# Nanobody substitutions against a deazaflavin-dependent oxidoreductase

This site asks a binder to cover small hydrophobic side chains and exposed tryptophans while accommodating backbone polar groups and charges of both signs. The target is an Actinomycetes deazaflavin-dependent oxidoreductase of the nitroreductase family, and the binder is a 123-residue nanobody. All structures and outcomes here are computed, not measured.

Target: MPVSWKERNAEIIADFRKNGGKISPGINAILAQVEVVLITMKGAKSGAQYVVPLTCFPLEEGDFFVVASAGGAPRTPSWYHNLKAHPDVLIERGIERYPAVATLVEDPTERAHLYAQTTRVRSEFADYERKAGRLIPVFIVRRKPERDAN

Starting nanobody: QVQLVESGGGLVQAGGSLRLSCAASGFTSSPPTEGWYRQAPGKEREFVAAIVLSTGKTYYADSVKGRFTISRDNAKNTVYLQMNSLKPEDTAVYYCAVEGLRDPGNAAWQRYWGQGTQVTVSS

Predicted complex (target, then binder):
Amino acid sequence: MPVSWKERNAEIIADFRKNGGKISPGINAILAQVEVVLITMKGAKSGAQYVVPLTCFPLEEGDFFVVASAGGAPRTPSWYHNLKAHPDVLIERGIERYPAVATLVEDPTERAHLYAQTTRVRSEFADYERKAGRLIPVFIVRRKPERDAN
Amino acid sequence: QVQLVESGGGLVQAGGSLRLSCAASGFTSSPPTEGWYRQAPGKEREFVAAIVLSTGKTYYADSVKGRFTISRDNAKNTVYLQMNSLKPEDTAVYYCAVEGLRDPGNAAWQRYWGQGTQVTVSS
Repeated sequence: MPVSWKERNAEIIADFRKNGGKISPGINAILAQVEVVLITMKGAKSGAQYVVPLTCFPLEEGDFFVVASAGGAPRTPSWYHNLKAHPDVLIERGIERYPAVATLVEDPTERAHLYAQTTRVRSEFADYERKAGRLIPVFIVRRKPERDAN
Repeated sequence: QVQLVESGGGLVQAGGSLRLSCAASGFTSSPPTEGWYRQAPGKEREFVAAIVLSTGKTYYADSVKGRFTISRDNAKNTVYLQMNSLKPEDTAVYYCAVEGLRDPGNAAWQRYWGQGTQVTVSS
């Protein structure tokens, strides 16, 4: 019998927090090979909070991007809609916890350039784009300045 | 329908060897990971070994490192656990498990478990 994805998500989150941002191979051997971040986001309709573990694709200056590939499924994952509706998020990366903004990459050339970089981490991402039959959305995540208020 | 079928369990004397097999079916594409776990009576299920199919990277629990080897035959879509130098402490039901066929960076992965195969190591 399959373990529900909600239960799996909770196990991954707990392991991340216990191990300083690393995922144990016994929990998930794929995630053990990559950098993972936790993104706390609001539900697009509900406003409820969700913690989503995602592969982190590092950029310069501590920025990173995430991709809404859903393993090549033809339907965009629900967290895509959450980030579009509520771009202000909380990031857990390693042992750090900080506010950030997730921005959808709208320029098709920039999107394609960033997405192409994912295959250097894992070649399966090329297959996901082909399988999905859709352009895979890319969000750049940037830490918010501490002086966000006057 | 997703199915995982373990085989190769049995009774063996300490110091002996067994090879477990896990055949996966019902997936639209190959699972990205496959692993072995074990559970002795009255104990929690524990991690034994895992393999990442795309890279061949393997992981082992400390208690089995050097004695057990996980491998895959891509042509047969089958993962093996070669267990050498078996000890009575290795007695357990052994389960294979795979992650779902979702985006590896997406927390919505499901885990599928086999029914288990008994390994009994007598002294």

Numbering is sequential along each chain, not by an antibody scheme. Substitutions are in the binder, and each mutant is compared with its parent, the best design so far.

## A108→N

With A108→N in CDR3, predicted binding is unchanged. Both side chains rest against target W5, so the amide adds nothing evident. Alanine stays.

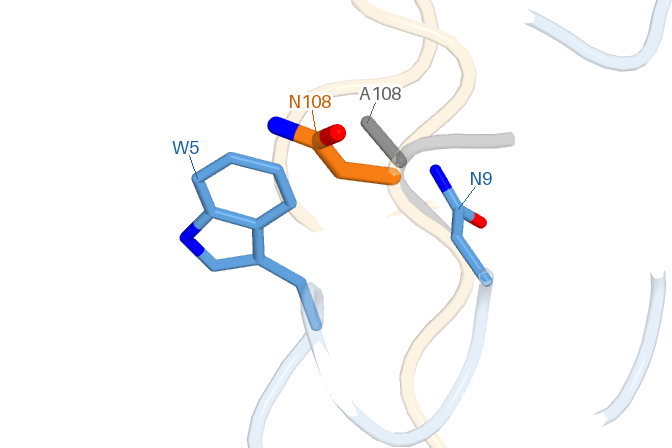
A108→N beside target W5 and N9, with the old side chain gray, the new one orange and target residues blue. The close-ups each come from a single predicted structure, whose polar contacts are dashed; the text goes by what most predictions agree on, which may be fewer bonds.

## V52→I

V52→I in CDR2 leaves predicted affinity about the same. Isoleucine covers target A29, I30 and Q33 as valine does, while binder T55 loses its hydrogen bond to Q33. The parent is kept.

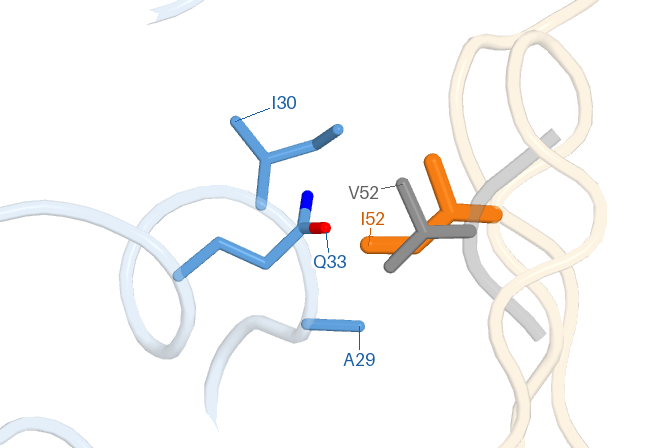
V52→I with target A29, I30 and Q33.

## G105→D + N106→S + A107→N

The modelled interface improves with G105→D + N106→S + A107→N. In the parent, this CDR3 stretch only grazes target W5, N9 and W79. Now D105 forms a salt bridge with target R75 and a hydrogen bond to S78, the S106 backbone bonds to target N9, and N107 lies against target W79. Binder P104 also gains a backbone bond with target S78.

Short polar side chains plausibly secure a loosely engaged loop, though no single substitution can take the credit. This mutant becomes the parent.

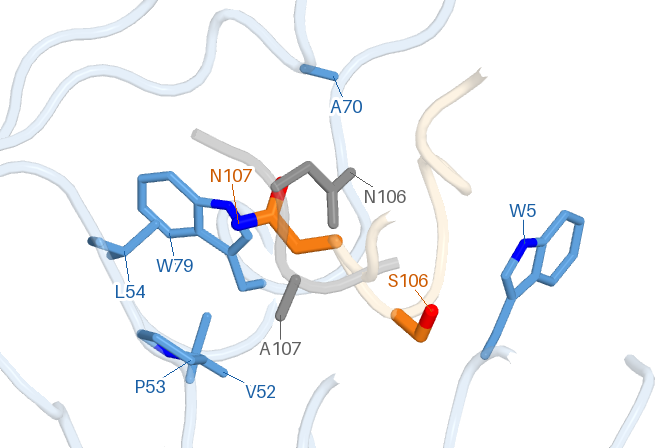
A107→N and N106→S near target W5, P53 and W79, with the old binder laid onto the new pose.

## V52→I + E99→Y + D103→N

Predicted affinity is far lower for V52→I + E99→Y + D103→N. CDR3 loses the E99 salt bridge to target R8 and the D103 contact with target W5. The nanobody adopts a different pose, with I52 on target A112 and A116, and Y99 on target T109, E110 and H113. Since V52→I alone is tolerated in the starting design, the lost acids are the likelier cause. The parent stands.

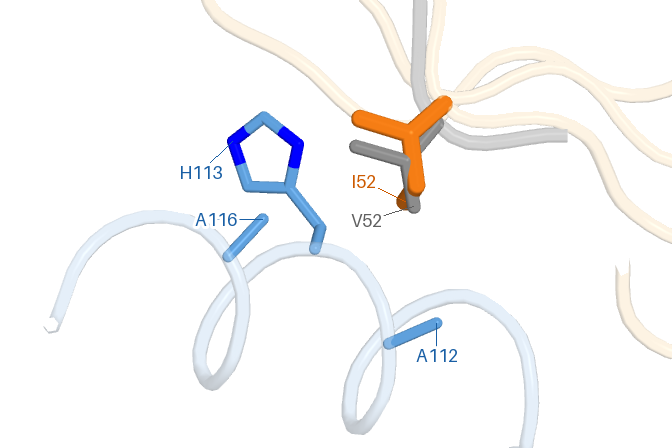
V52→I with target A112, H113 and A116, the old binder laid onto the new pose.

## S54→N + E99→K + N107→Q

S54→N + E99→K + N107→Q is expected to be a much weaker binder and is dropped. In the parent, S54 bonds to target E124, E99 pairs with target R8, and N107 touches target W79. The mutant cannot be placed reliably, so its contacts are unknown. Repulsion between the new lysine and target R8 is a reasonable suspect.

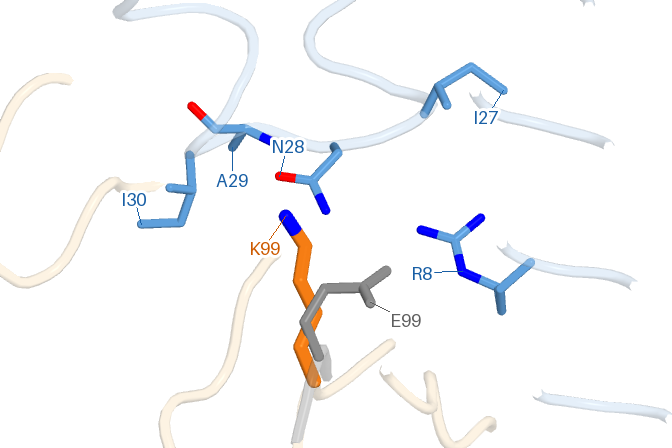
E99→K laid onto the parent's pose, near target R8 and I27 to I30.

## S54→Q

S54→Q in CDR2 makes no appreciable difference to predicted binding. Glutamine still touches target E124 but lacks serine's hydrogen bond, suggesting that this bond is dispensable. Serine is retained.

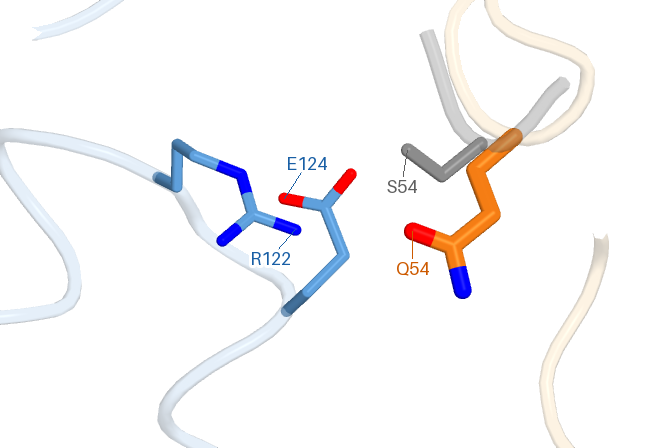
S54→Q with target R122 and E124.

## S54→Y + R102→P + P104→L

With S54→Y + R102→P + P104→L, the modelled interface deteriorates. Y54 meets target E124 without a hydrogen bond, and P102 loses arginine's faint contact with target G71. L104 adds packing against target A73, R75 and P77, while binder Q110 leaves target W5. These mixed changes do not clearly explain the result, though moving a proline within CDR3 may strain the loop. The parent is kept.

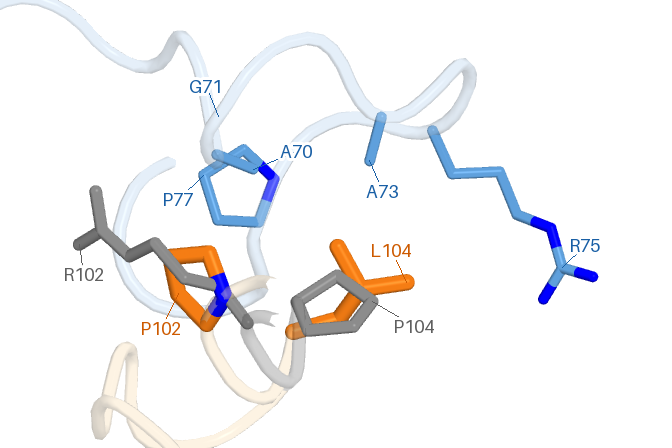
P104→L and R102→P with target G71, A73, R75 and P77.

## V52→L + L101→V + R111→A

Predicted binding is sharply reduced by V52→L + L101→V + R111→A, and no dependable pose emerges. In the parent, V52 covers target A29, I30 and Q33, L101 brushes target W5, and R111 lies against target R8 despite their like charges. Losing the long arginine or reshaping position 52 could be responsible, but the effects cannot be separated. None is carried forward.

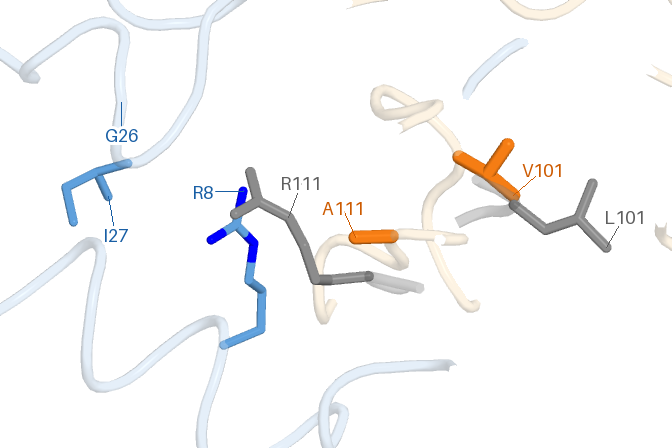
R111→A and L101→V with target R8, G26 and I27.

## R102→G + D105→Y + S106→N

R102→G + D105→Y + S106→N leaves predicted affinity level with the parent's. Y105 trades the salt bridge with target R75 for packing along R75 to S78 and backbone hydrogen bonding to S78. N106 touches target W5, binder N107 takes over the bond to target N9, and G102 makes no steady contact. Binder D103 and Q110 leave target W5. Gains and losses appear to balance, and the parent stays.

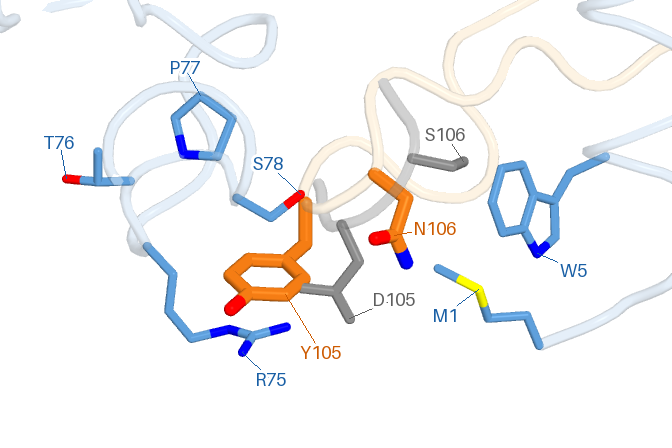
D105→Y and S106→N with target W5 and R75 to S78.

## Y59→K

Y59→K in CDR2 gives a much lower predicted affinity. Tyrosine spans target P25 and A29, whereas lysine reaches only P25. A broad ring probably suits this nonpolar patch better than a flexible, charged chain. Tyrosine is retained.

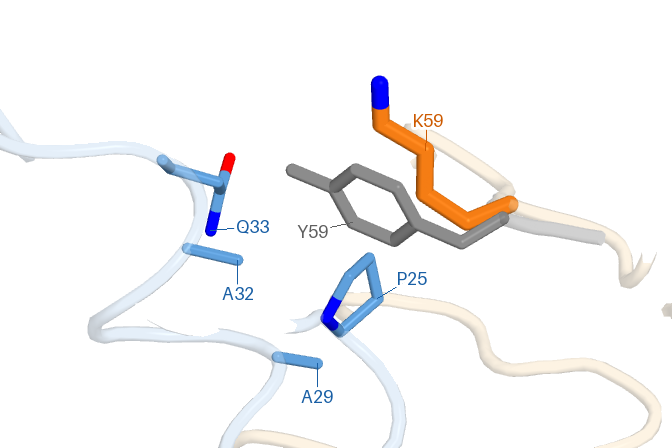
Y59→K with target P25, A29, A32 and Q33.

## S54→R + Y59→L + L101→V

The modelled interface deteriorates severely with S54→R + Y59→L + L101→V. R54 gains hydrogen bonding to target S123 and a salt bridge with D127. However, L59 keeps only target A29, losing P25, and V101 has no steady contact. Together with Y59→K, this points to the missing ring as a likely cause. The mutant is set aside.

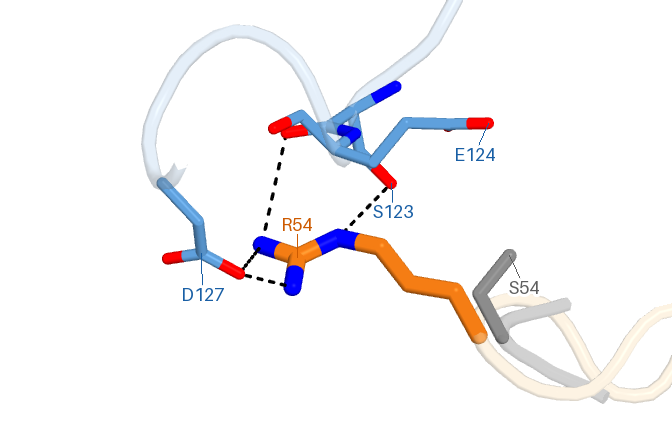
S54→R with target S123, E124 and D127.

## P32→R

P32→R in CDR1 is expected to give a stronger binder. Arginine preserves the contact with target I30 and reaches the backbone of target G71 with a hydrogen bond, which may explain the gain. Elsewhere, binder W113 gains a backbone bond with target M1, while T33 and S54 lose packing against target A29 and E124, respectively. This mutant is the new parent.

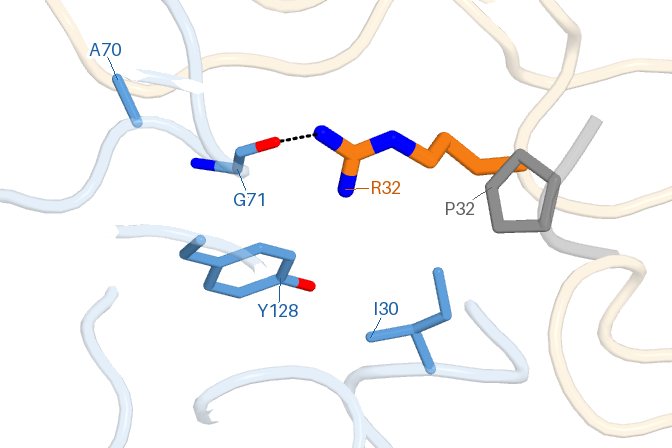
P32→R with target I30, A70, G71 and Y128.

## T55→N + E99→D + W109→M

Predicted affinity is higher with T55→N + E99→D + W109→M. In CDR2, N55 exchanges contact with target E124 for a hydrogen bond to target Q33. In CDR3, the shorter D99 keeps the salt bridge to target R8. Where tryptophan covers target I12, N28, I30 and L31, M109 retains only I30 but bonds to R8 through its backbone.

Binder L101 gains a backbone bond to target W5, although other contacts go, including that of R32 with target I30. Smaller side chains may let CDR3 settle better, but no substitution is isolated. All three are carried forward.

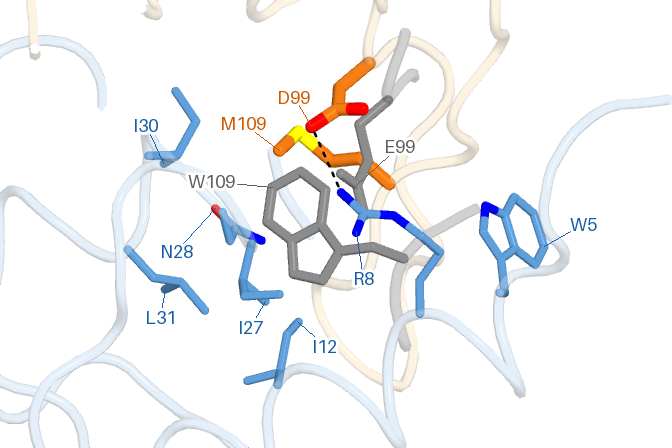
W109→M and E99→D with target R8, I12, N28, I30 and L31.

## A108→E + M109→L + Q110→E

A108→E + M109→L + Q110→E greatly reduces predicted binding. A108 fits against target W5, R8 and N9, whereas glutamate only skims W5. L109 loses the bond to target R8 and the packing on I30, and E110 loses target P2. Binder L101 and N107 also let go of target W5 and P53. Crowding or added negative charge may displace the loop, although the earlier tolerance of A108→N suggests that alanine is not essential. The parent stands.

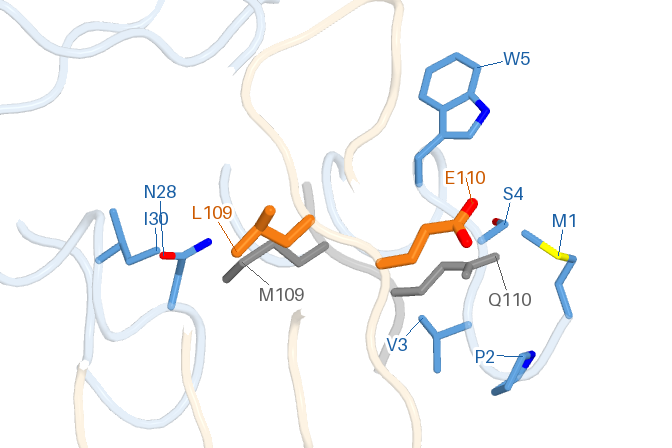
M109→L and Q110→E with target P2, W5, N28 and I30.

## L101→A

Predicted binding is essentially unchanged by L101→A in CDR3. Packing against target W5 disappears while the backbone hydrogen bond to it remains, so the leucine side chain seems to contribute little. The parent is kept.

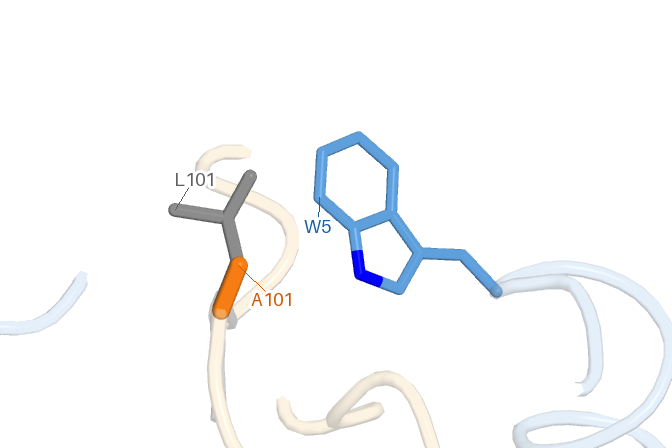
L101→A with target W5.

## P32→R + T55→N + E99→D + G105→D + N106→S + A107→N + W109→M

The best design combines these substitutions. Its predicted binding is far better than that of the starting nanobody, and its interface is modelled with confidence.

Final nanobody: QVQLVESGGGLVQAGGSLRLSCAASGFTSSPRTEGWYRQAPGKEREFVAAIVLSNGKTYYADSVKGRFTISRDNAKNTVYLQMNSLKPEDTAVYYCAVDGLRDPDSNAMQRYWGQGTQVTVSS

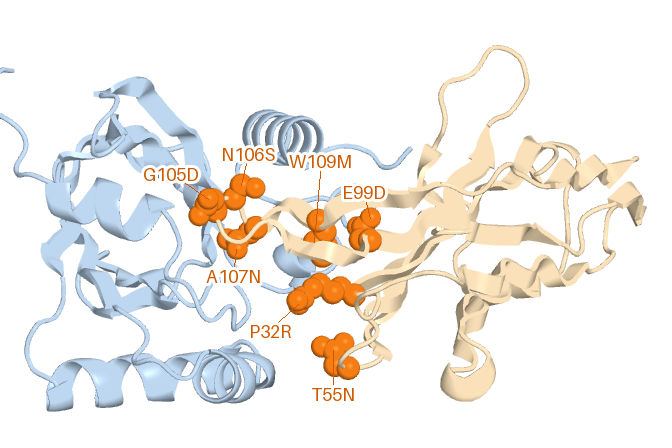
The final complex, with the target pale blue, the binder pale orange and side chains that differ from the start as orange spheres.

## What the predictions favor

The predictions favor nonpolar cover over target P25, G26, A29 and I30, supplied by binder T33, Y37, F47, V52, Y59 and M109. The tyrosine at 59 has the clearest support, and position 52 accepts valine or isoleucine. Opposite target R8, they favor an acid at 99, with either glutamate or aspartate forming the salt bridge.

In CDR3, short polar residues at 105 to 107 do well as a group, with D105 bonding to target S78 and N107 to the backbone of target P53 in the final model. A compact residue at 108 fits against target W5, and R111 bonds to the target backbone at V3 and G26. Arginine is preferred to proline at 32, although its bond to target G71 is absent from the final model, where it lies near the like-charged target K131. Positions 54 and 101 allow some latitude, accepting glutamine and alanine, respectively.

The clearest change to avoid is lysine at 59. Combined substitutions also argue against leucine there, removing the acid at 99, truncating R111, moving the CDR3 proline, and placing glutamates at 108 and 110.